Interviewer: The target is a DUF2283 domain-containing protein from the Terrabacteria group: MRVTYDPEADAAYVYLTDRDLQPGRDTVPCSDPDGATGDVFADWKDGKLVGSEVLDAKRLLPNDLLAGAG

The starting nanobody is: EVQLVESGGGLVQPGGSLRLSCAASGFTISDYIMSWVRQAPGKGLEWIGTILYGGSTAYNPSLKSLVTISRDNSKNTLYLQMNSLRAEDTATYYCAAGEDFEPFFSAGDMDYWGQGTTVTVSS

Where do they meet?

Designer: Every structure and outcome here is a computed estimate, not a measurement. The binder sits across the target's strands and neighbouring loops. Its CDR2 covers target Thr27, Pro29 and Phe41, while CDR3 reaches from the target's Pro23 to Arg25 loop over to Glu53 and Leu55. In the framework, Trp47 rests on target Leu55, and Lys64 forms a salt bridge with target Asp39.

Interviewer: Do the binder substitutions Phe101Trp and Phe104Val make it better or worse?

Designer: Worse, by prediction. In the parent, meaning the best design so far, these CDR3 rings lie against the target, Phe101 on Thr27, Phe41 and Glu53, and Phe104 on Leu55. One side chain grows and the other shrinks, but the mutant cannot be placed reliably, so the cause stays open.

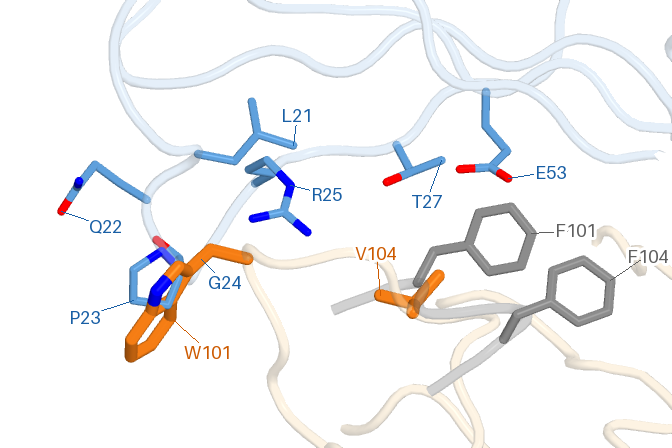
Phe101Trp and Phe104Val on the parent's pose near target Arg25, Thr27 and Glu53, with old side chains gray, new ones orange and target residues blue. Throughout, dashed lines are the polar contacts of just the one model drawn; a bond that most other predictions lack is treated as absent in the text.

Interviewer: I only have budget for improvements. Does Ala58Ile with Asp100Trp and Glu102Trp qualify?

Designer: It doesn't; predicted binding goes down. Ala58 in CDR2 touches target Phe41, Asp100 hydrogen bonds to the target backbone at Gly24 and Arg25, and Glu102 pairs with that arginine's charge. The new pose is uncertain, but losing both acids beside an arginine is plausibly costly.

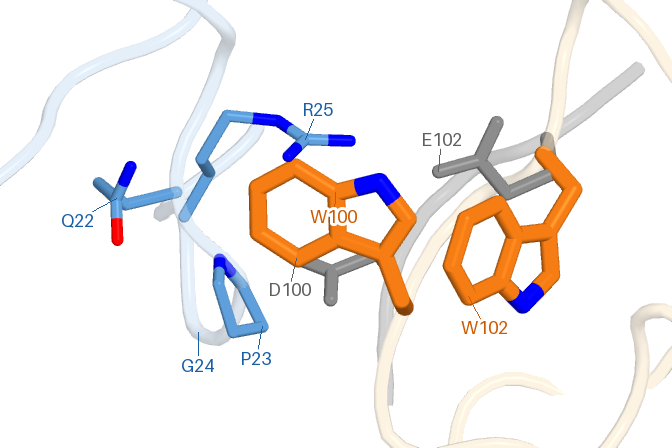
Asp100Trp and Glu102Trp on the parent's pose, beside target Pro23, Gly24 and Arg25.

Interviewer: Is Phe101Gly with Phe104Ile and Phe105Ser a downgrade?

Designer: No, a predicted upgrade, and it becomes the parent. Phe105 has no stable contact, whereas Ser105 hydrogen bonds to target Glu53 through both side chain and backbone. Ile104 adds a backbone bond to the same residue, and framework Pro61 gains packing on target Leu55. Satisfying Glu53 may outweigh losing the aromatic packing and some of Asp100's contacts, though no substitution can be credited alone.

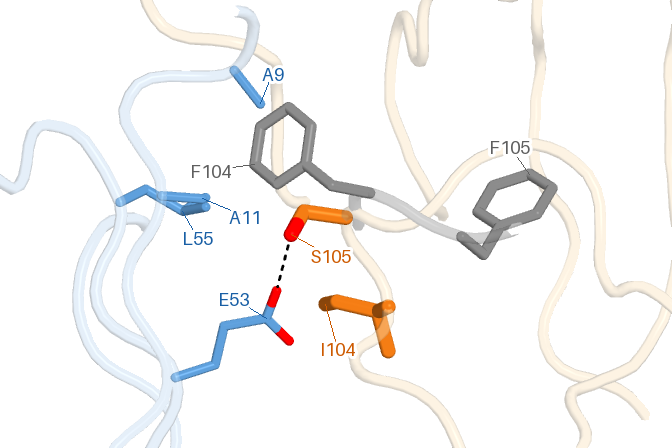
Phe105Ser and Phe104Ile near target Glu53 and Leu55, with the earlier binder laid onto the mutant's pose.

Interviewer: Label Gly98Ala with Glu102Tyr and Ser105Phe as gain, loss or neutral.

Designer: A large predicted loss. Gly98 has no lasting contact, Glu102 now bonds through its backbone to target Arg25, and Ser105 holds target Glu53. No trustworthy pose emerges, but phenylalanine lacks the hydroxyl that serine offers that acid.

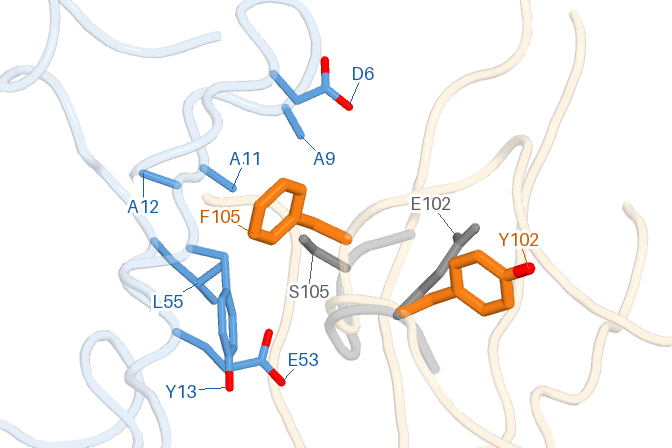
Ser105Phe and Glu102Tyr with target Ala11, Tyr13 and Glu53.

Interviewer: Do Ser56Gly and Ser105Met give a better or a worse binder?

Designer: A far worse one, as modelled. Ser56 in CDR2 only grazes target Pro29, so I suspect methionine, which cannot replace serine's side-chain bond to target Glu53. Without a dependable pose, that remains an inference.

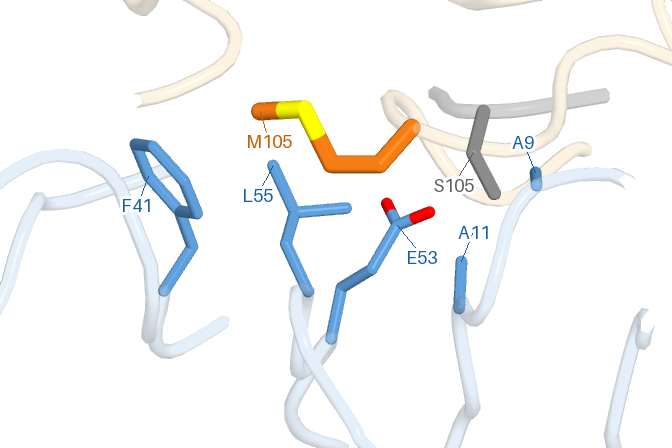
Ser105Met with target Ala11, Glu53 and Leu55.

Interviewer: Does Ile33Trp with Ala107Ile qualify as an improvement?

Designer: It qualifies; predicted binding goes up, and both carry forward. In CDR1, Ile33 makes no steady contact, but the larger tryptophan reaches target Thr27. Position 107 stays out of regular contact either way. Asp100 also regains packing on target Pro23 and bonds to the backbone of Gly24 and Arg25. The ring is a tempting explanation, but its effect isn't isolated.

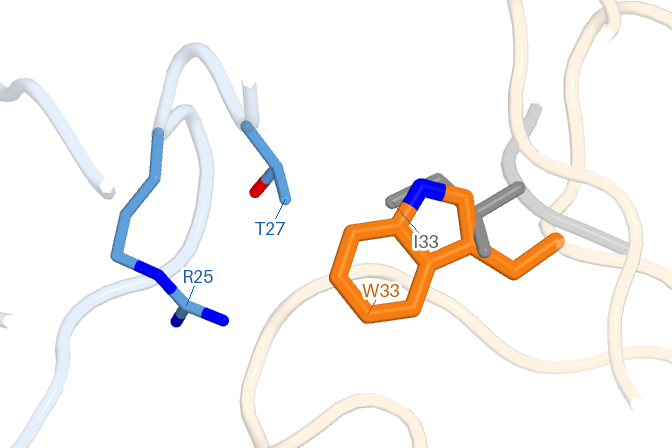
Ile33Trp beside target Arg25 and Thr27.

Interviewer: Should Ala58Met with Asp100Tyr and Pro103Tyr count as a downgrade?

Designer: Yes, a steep predicted downgrade. In the parent, Ala58 meets target Phe41, Asp100 grips the target's Arg25 loop, and Pro103 nestles against target Tyr13 and Leu21. All three replacements are bulkier and may crowd these spots, although the mutant's placement is unresolved.

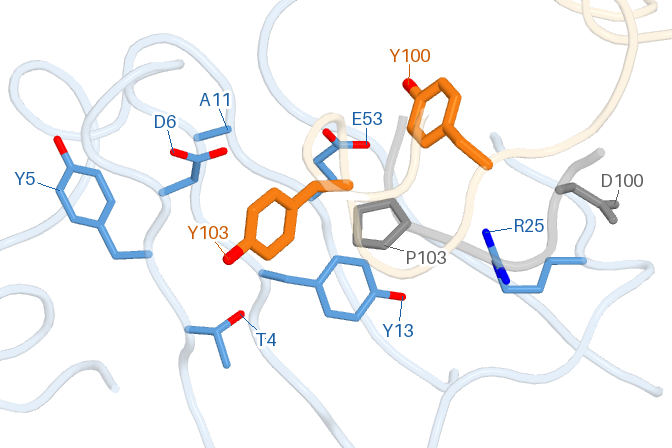
Pro103Tyr and Asp100Tyr with target Tyr13, Arg25 and Glu53.

Interviewer: Gain, loss or neutral for Gly101Val with Ser105Phe?

Designer: A large computed loss, with no reliable pose. Gly101 only brushes target Leu21, Pro23 and Arg25, but glycine permits backbone shapes that valine resists. Restricting CDR3 could hurt, as could removing the hydroxyl that binds target Glu53.

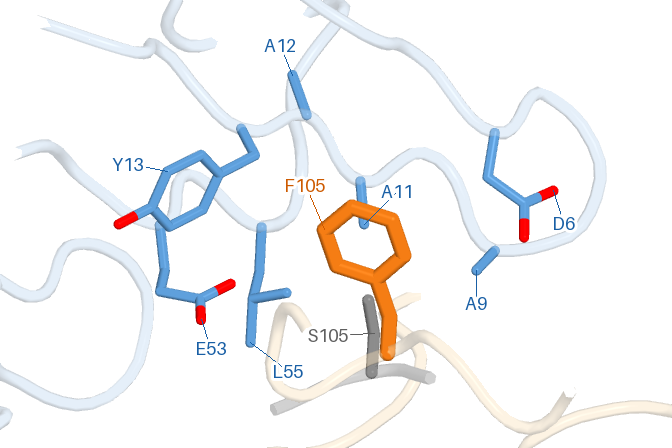
Ser105Phe with target Asp6, Ala11 and Glu53.

Interviewer: Is the binder better or worse with Ser56Val, Asp100Ile and Pro103Arg?

Designer: Far worse, by prediction. Val56 packs on target Pro29 and Phe41, more than serine manages. Arg103 keeps target Tyr13, loses Leu21, meets Glu53 and hydrogen bonds to Thr4. Ile100, however, merely skims target Pro23 and Arg25, with all of aspartate's hydrogen bonds gone. The added contacts apparently don't repay what is lost.

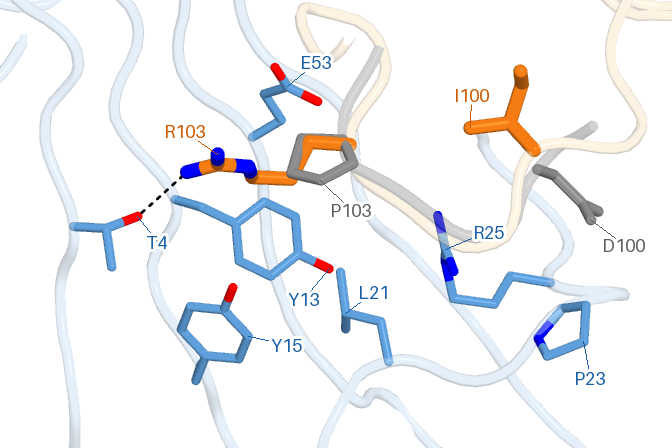
Pro103Arg and Asp100Ile with target Thr4, Tyr13, Pro23 and Arg25.

Interviewer: Does Ser56Phe with Asp100Phe earn a place in my budget?

Designer: It doesn't; expected binding drops. Phe56 rests more fully on target Pro29. Phe100 keeps a backbone bond to target Arg25 but loses the Pro23 packing and the side-chain bonds to that loop, whose backbone seems to prefer a small polar partner.

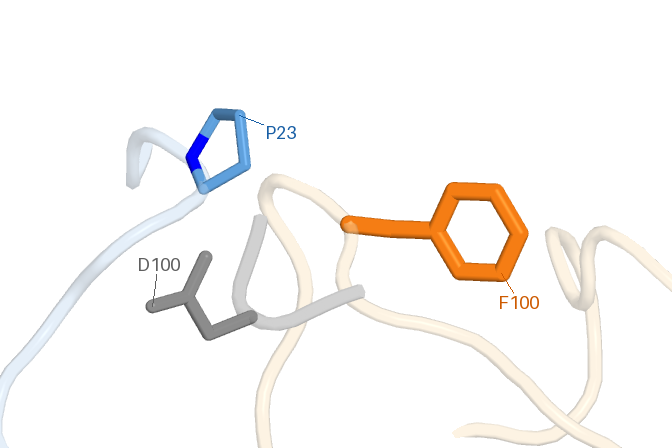
Asp100Phe near target Pro23, with the parent laid onto the mutant's pose.

Interviewer: Would Ser56Arg with Ser105Arg be a downgrade from the parent?

Designer: Yes, a severe one in the predictions. Arginine might seem a natural partner for target Glu53, but Ser105 bonds to it at short range, where a long side chain may not fit. With Ser56 also changing beside target Pro29, and no credible pose, I can't assign blame.

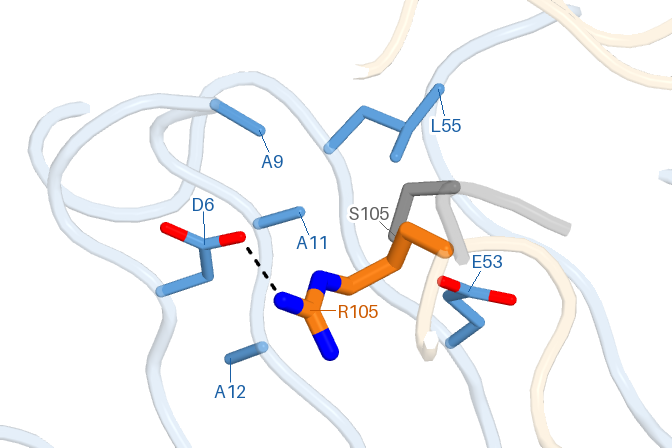
Ser105Arg with target Asp6, Glu53 and Leu55.

Interviewer: How would you label Gly98Arg with Glu99Gly?

Designer: A large predicted gain, making this mutant the parent. Neither CDR3 position steadily touches the target, before or after. Framework Asn60 gains a hydrogen bond to the backbone of target Glu8, while Asp100 loses its bond to the backbone of target Arg25. Those contacts don't explain so large a change. Altered loop shape or a more positive charge facing an acidic target might, but both are guesses.

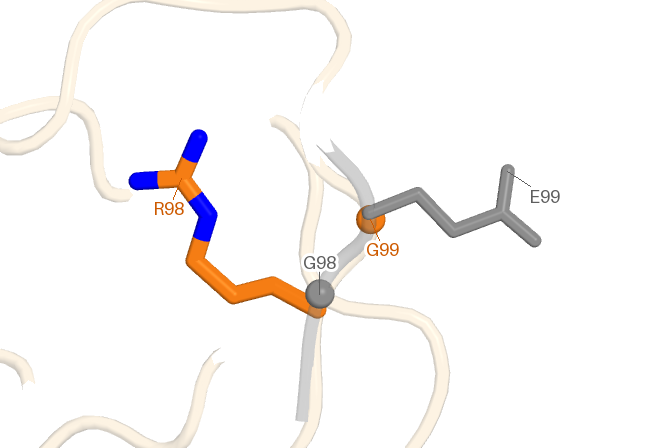
Gly98Arg and Glu99Gly, with no target residue close enough to draw.

Interviewer: Better or worse with Ala58His, Asp100Gly and Glu102Asp?

Designer: Much worse, as computed. Histidine adds bulk where alanine meets target Phe41, glycine removes the side chain bonding to target Gly24, and aspartate shortens a residue whose backbone binds target Arg25. The pose is too uncertain to show which matters.

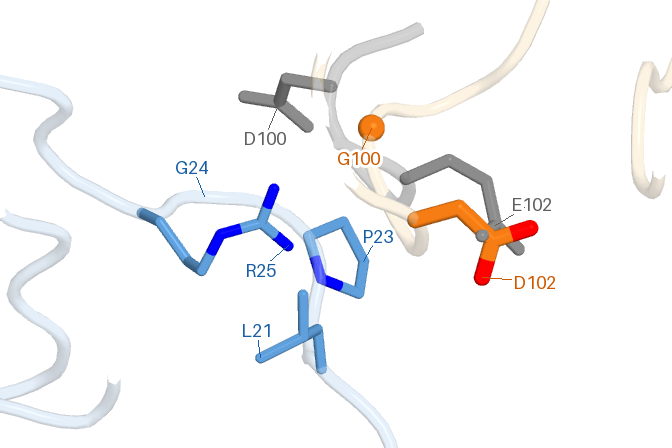
Asp100Gly and Glu102Asp with target Pro23, Gly24 and Arg25.

Interviewer: Does Ala58Ser with Glu102Asn and Ile104Gln make the cut?

Designer: It doesn't; predicted binding falls sharply, and the binder sits differently. Ser58 leaves target Phe41 for Ala9, and Asn102 leaves target Arg25 to graze Thr4 and Tyr5. The parent's Ile104 packs against target Thr27, Phe41 and Glu53, whereas Gln104 holds nothing consistently. That patch probably wants a hydrophobic side chain.

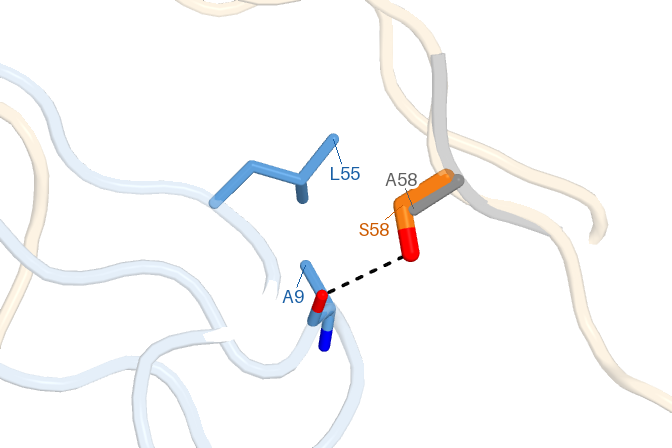
Ala58Ser near target Ala9 and Leu55, with the parent laid onto the mutant's pose.

Interviewer: Is Gly101Trp with Ile104His a step down?

Designer: Yes, a big predicted step down, again with a changed pose. Position 101 trades its backbone bond to target Arg25 for one to target Tyr15, and His104 retains neither isoleucine's packing nor its bond to target Glu53. Either substitution could be unseating CDR3.

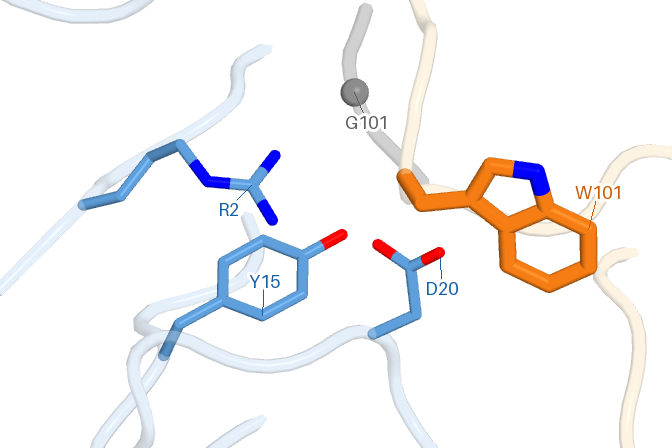
Gly101Trp near target Arg2, Tyr15 and Asp20, with the parent laid onto the mutant's pose.

Interviewer: On the present parent, is Gly101Val with Ser105Phe a gain, a loss or neutral?

Designer: A large predicted loss here too. Val101 keeps the backbone bond to target Arg25 and adds packing on Pro23. Phe105 lies against target Asp6, Ala11 and Ala12 but forfeits serine's bonds to Glu53. Binder Trp33 and Ile104 both lose target Thr27, and Asn60 loses target Glu8, suggesting that the added bulk disturbs the wider interface.

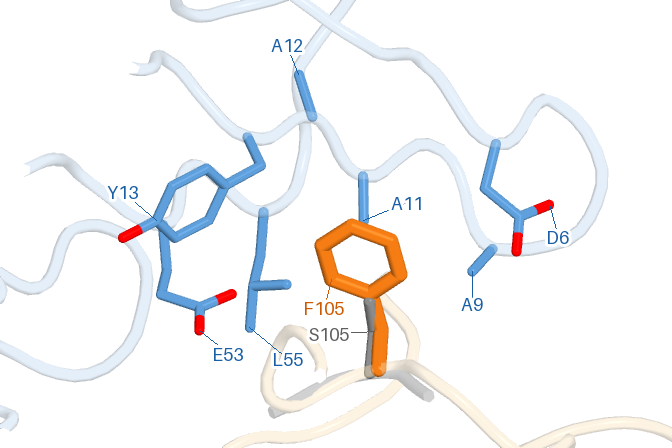
Ser105Phe with target Asp6, Ala11, Ala12 and Glu53.

Interviewer: Do Gly101Trp and Pro103Glu make a better or a worse binder?

Designer: A worse one, as modelled. Trp101 packs on target Pro23 but drops the backbone bond to Arg25. Glu103 keeps proline's contacts with target Tyr13 and Leu21 and adds one with Glu53. Bringing two acids together may be unfavorable, as may giving up proline's rigidity.

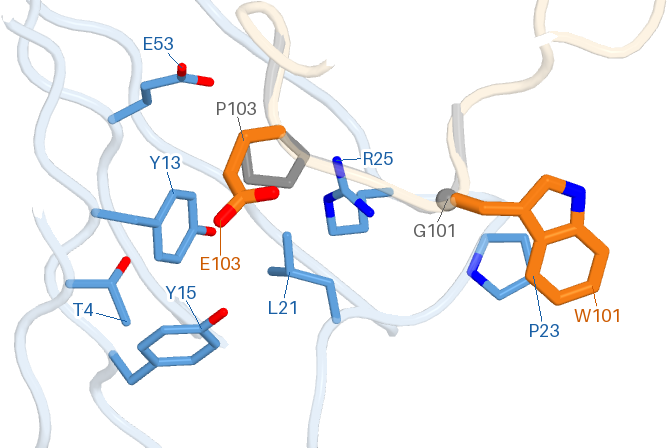
Pro103Glu and Gly101Trp with target Tyr13, Pro23, Arg25 and Glu53.

Interviewer: Would Ser56Thr with Ala58Tyr qualify for the budget?

Designer: No; computed binding goes far down. Thr56 loses serine's faint touch on target Pro29. Tyr58 still meets target Phe41, but binder Trp33 and Leu52 come off target Thr27, and Ile104 stops packing on target Glu53. The large ring may prop the surfaces apart.

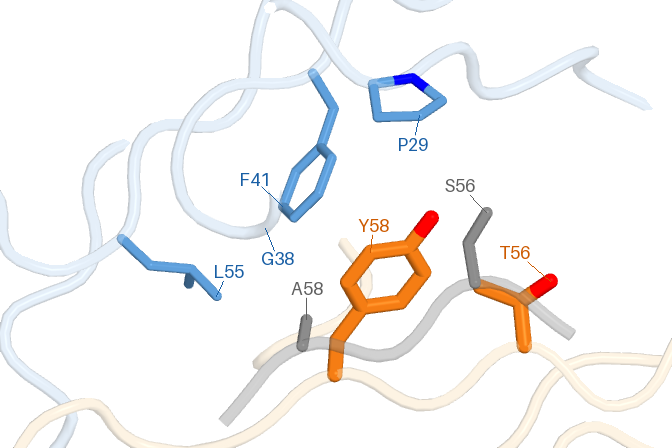
Ala58Tyr and Ser56Thr with target Pro29, Phe41 and Leu55.

Interviewer: Is Trp33Tyr with Glu102Gly and Ser105Phe a downgrade?

Designer: Yes, a major predicted downgrade. Tyr33 hydrogen bonds to target Thr27 instead of packing on it, and Gly102 loses the backbone bond to target Arg25. Phe105 packs around target Ala11 and keeps its backbone bond to Glu53, but the hydroxyl bond is gone. Binder Asn60 and Ile104 also lose target Glu8 and Thr27, respectively. New packing again seems poor compensation for the lost hydrogen bonds.

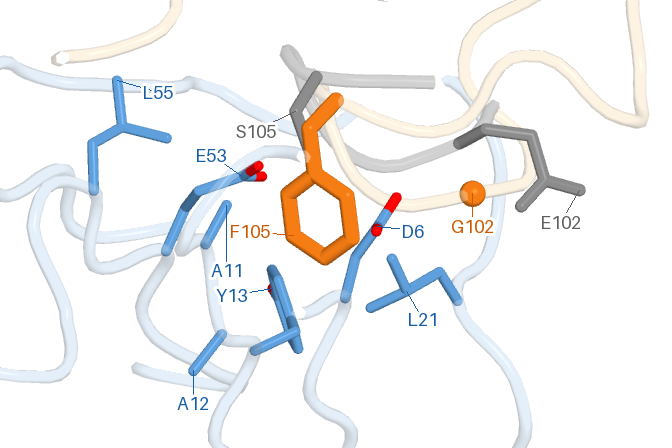
Ser105Phe and Glu102Gly with target Asp6, Ala11, Leu21 and Glu53.

Interviewer: Which design comes out best overall?

Designer: The one carrying Ile33Trp, Gly98Arg, Glu99Gly, Phe101Gly, Phe104Ile, Phe105Ser and Ala107Ile. Its interface is modelled confidently, and it is predicted to bind far better than the start: EVQLVESGGGLVQPGGSLRLSCAASGFTISDYWMSWVRQAPGKGLEWIGTILYGGSTAYNPSLKSLVTISRDNSKNTLYLQMNSLRAEDTATYYCAARGDGEPISSIGDMDYWGQGTTVTVSS

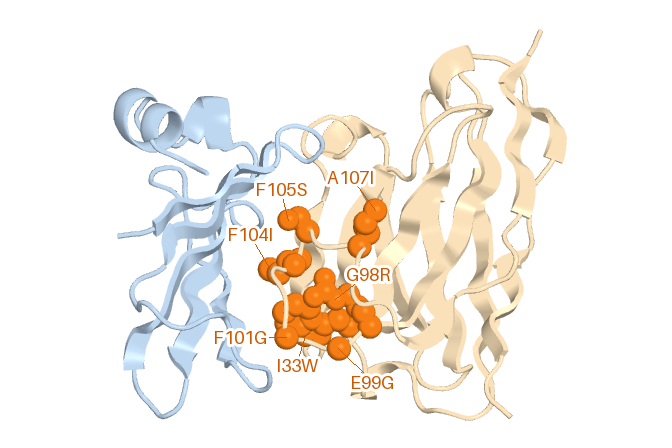
The whole final complex, with the target pale blue, the binder pale orange and side chains that differ from the start as orange spheres.

Interviewer: What does this target want from a binder?

Designer: The predictions favor a CDR3 that hydrogen bonds to both the target's Arg25 loop and Glu53. Binder Asp100 offers its side chain to target Gly24, the backbone of positions 100 to 102 binds target Arg25, and a small hydroxyl at 105 meets target Glu53. Between those anchors, they favor glycine at 101, proline at 103 against target Tyr13 and Leu21, and hydrophobic isoleucine at 104 over target Thr27 and Phe41. Binder Trp33, Leu52 and a small Ala58 complete that patch, with framework Trp47, Asn60, Pro61 and Lys64 holding the adjoining surface. Arg98 with Gly99 is favored without direct contact.

Substitutions always come in groups here, so each preference is inferred. Still, the predictions disfavor every mutant that replaces Asp100 or Ser105, enlarges Ala58 or Gly101, or makes position 104 polar, even when it gains new contacts.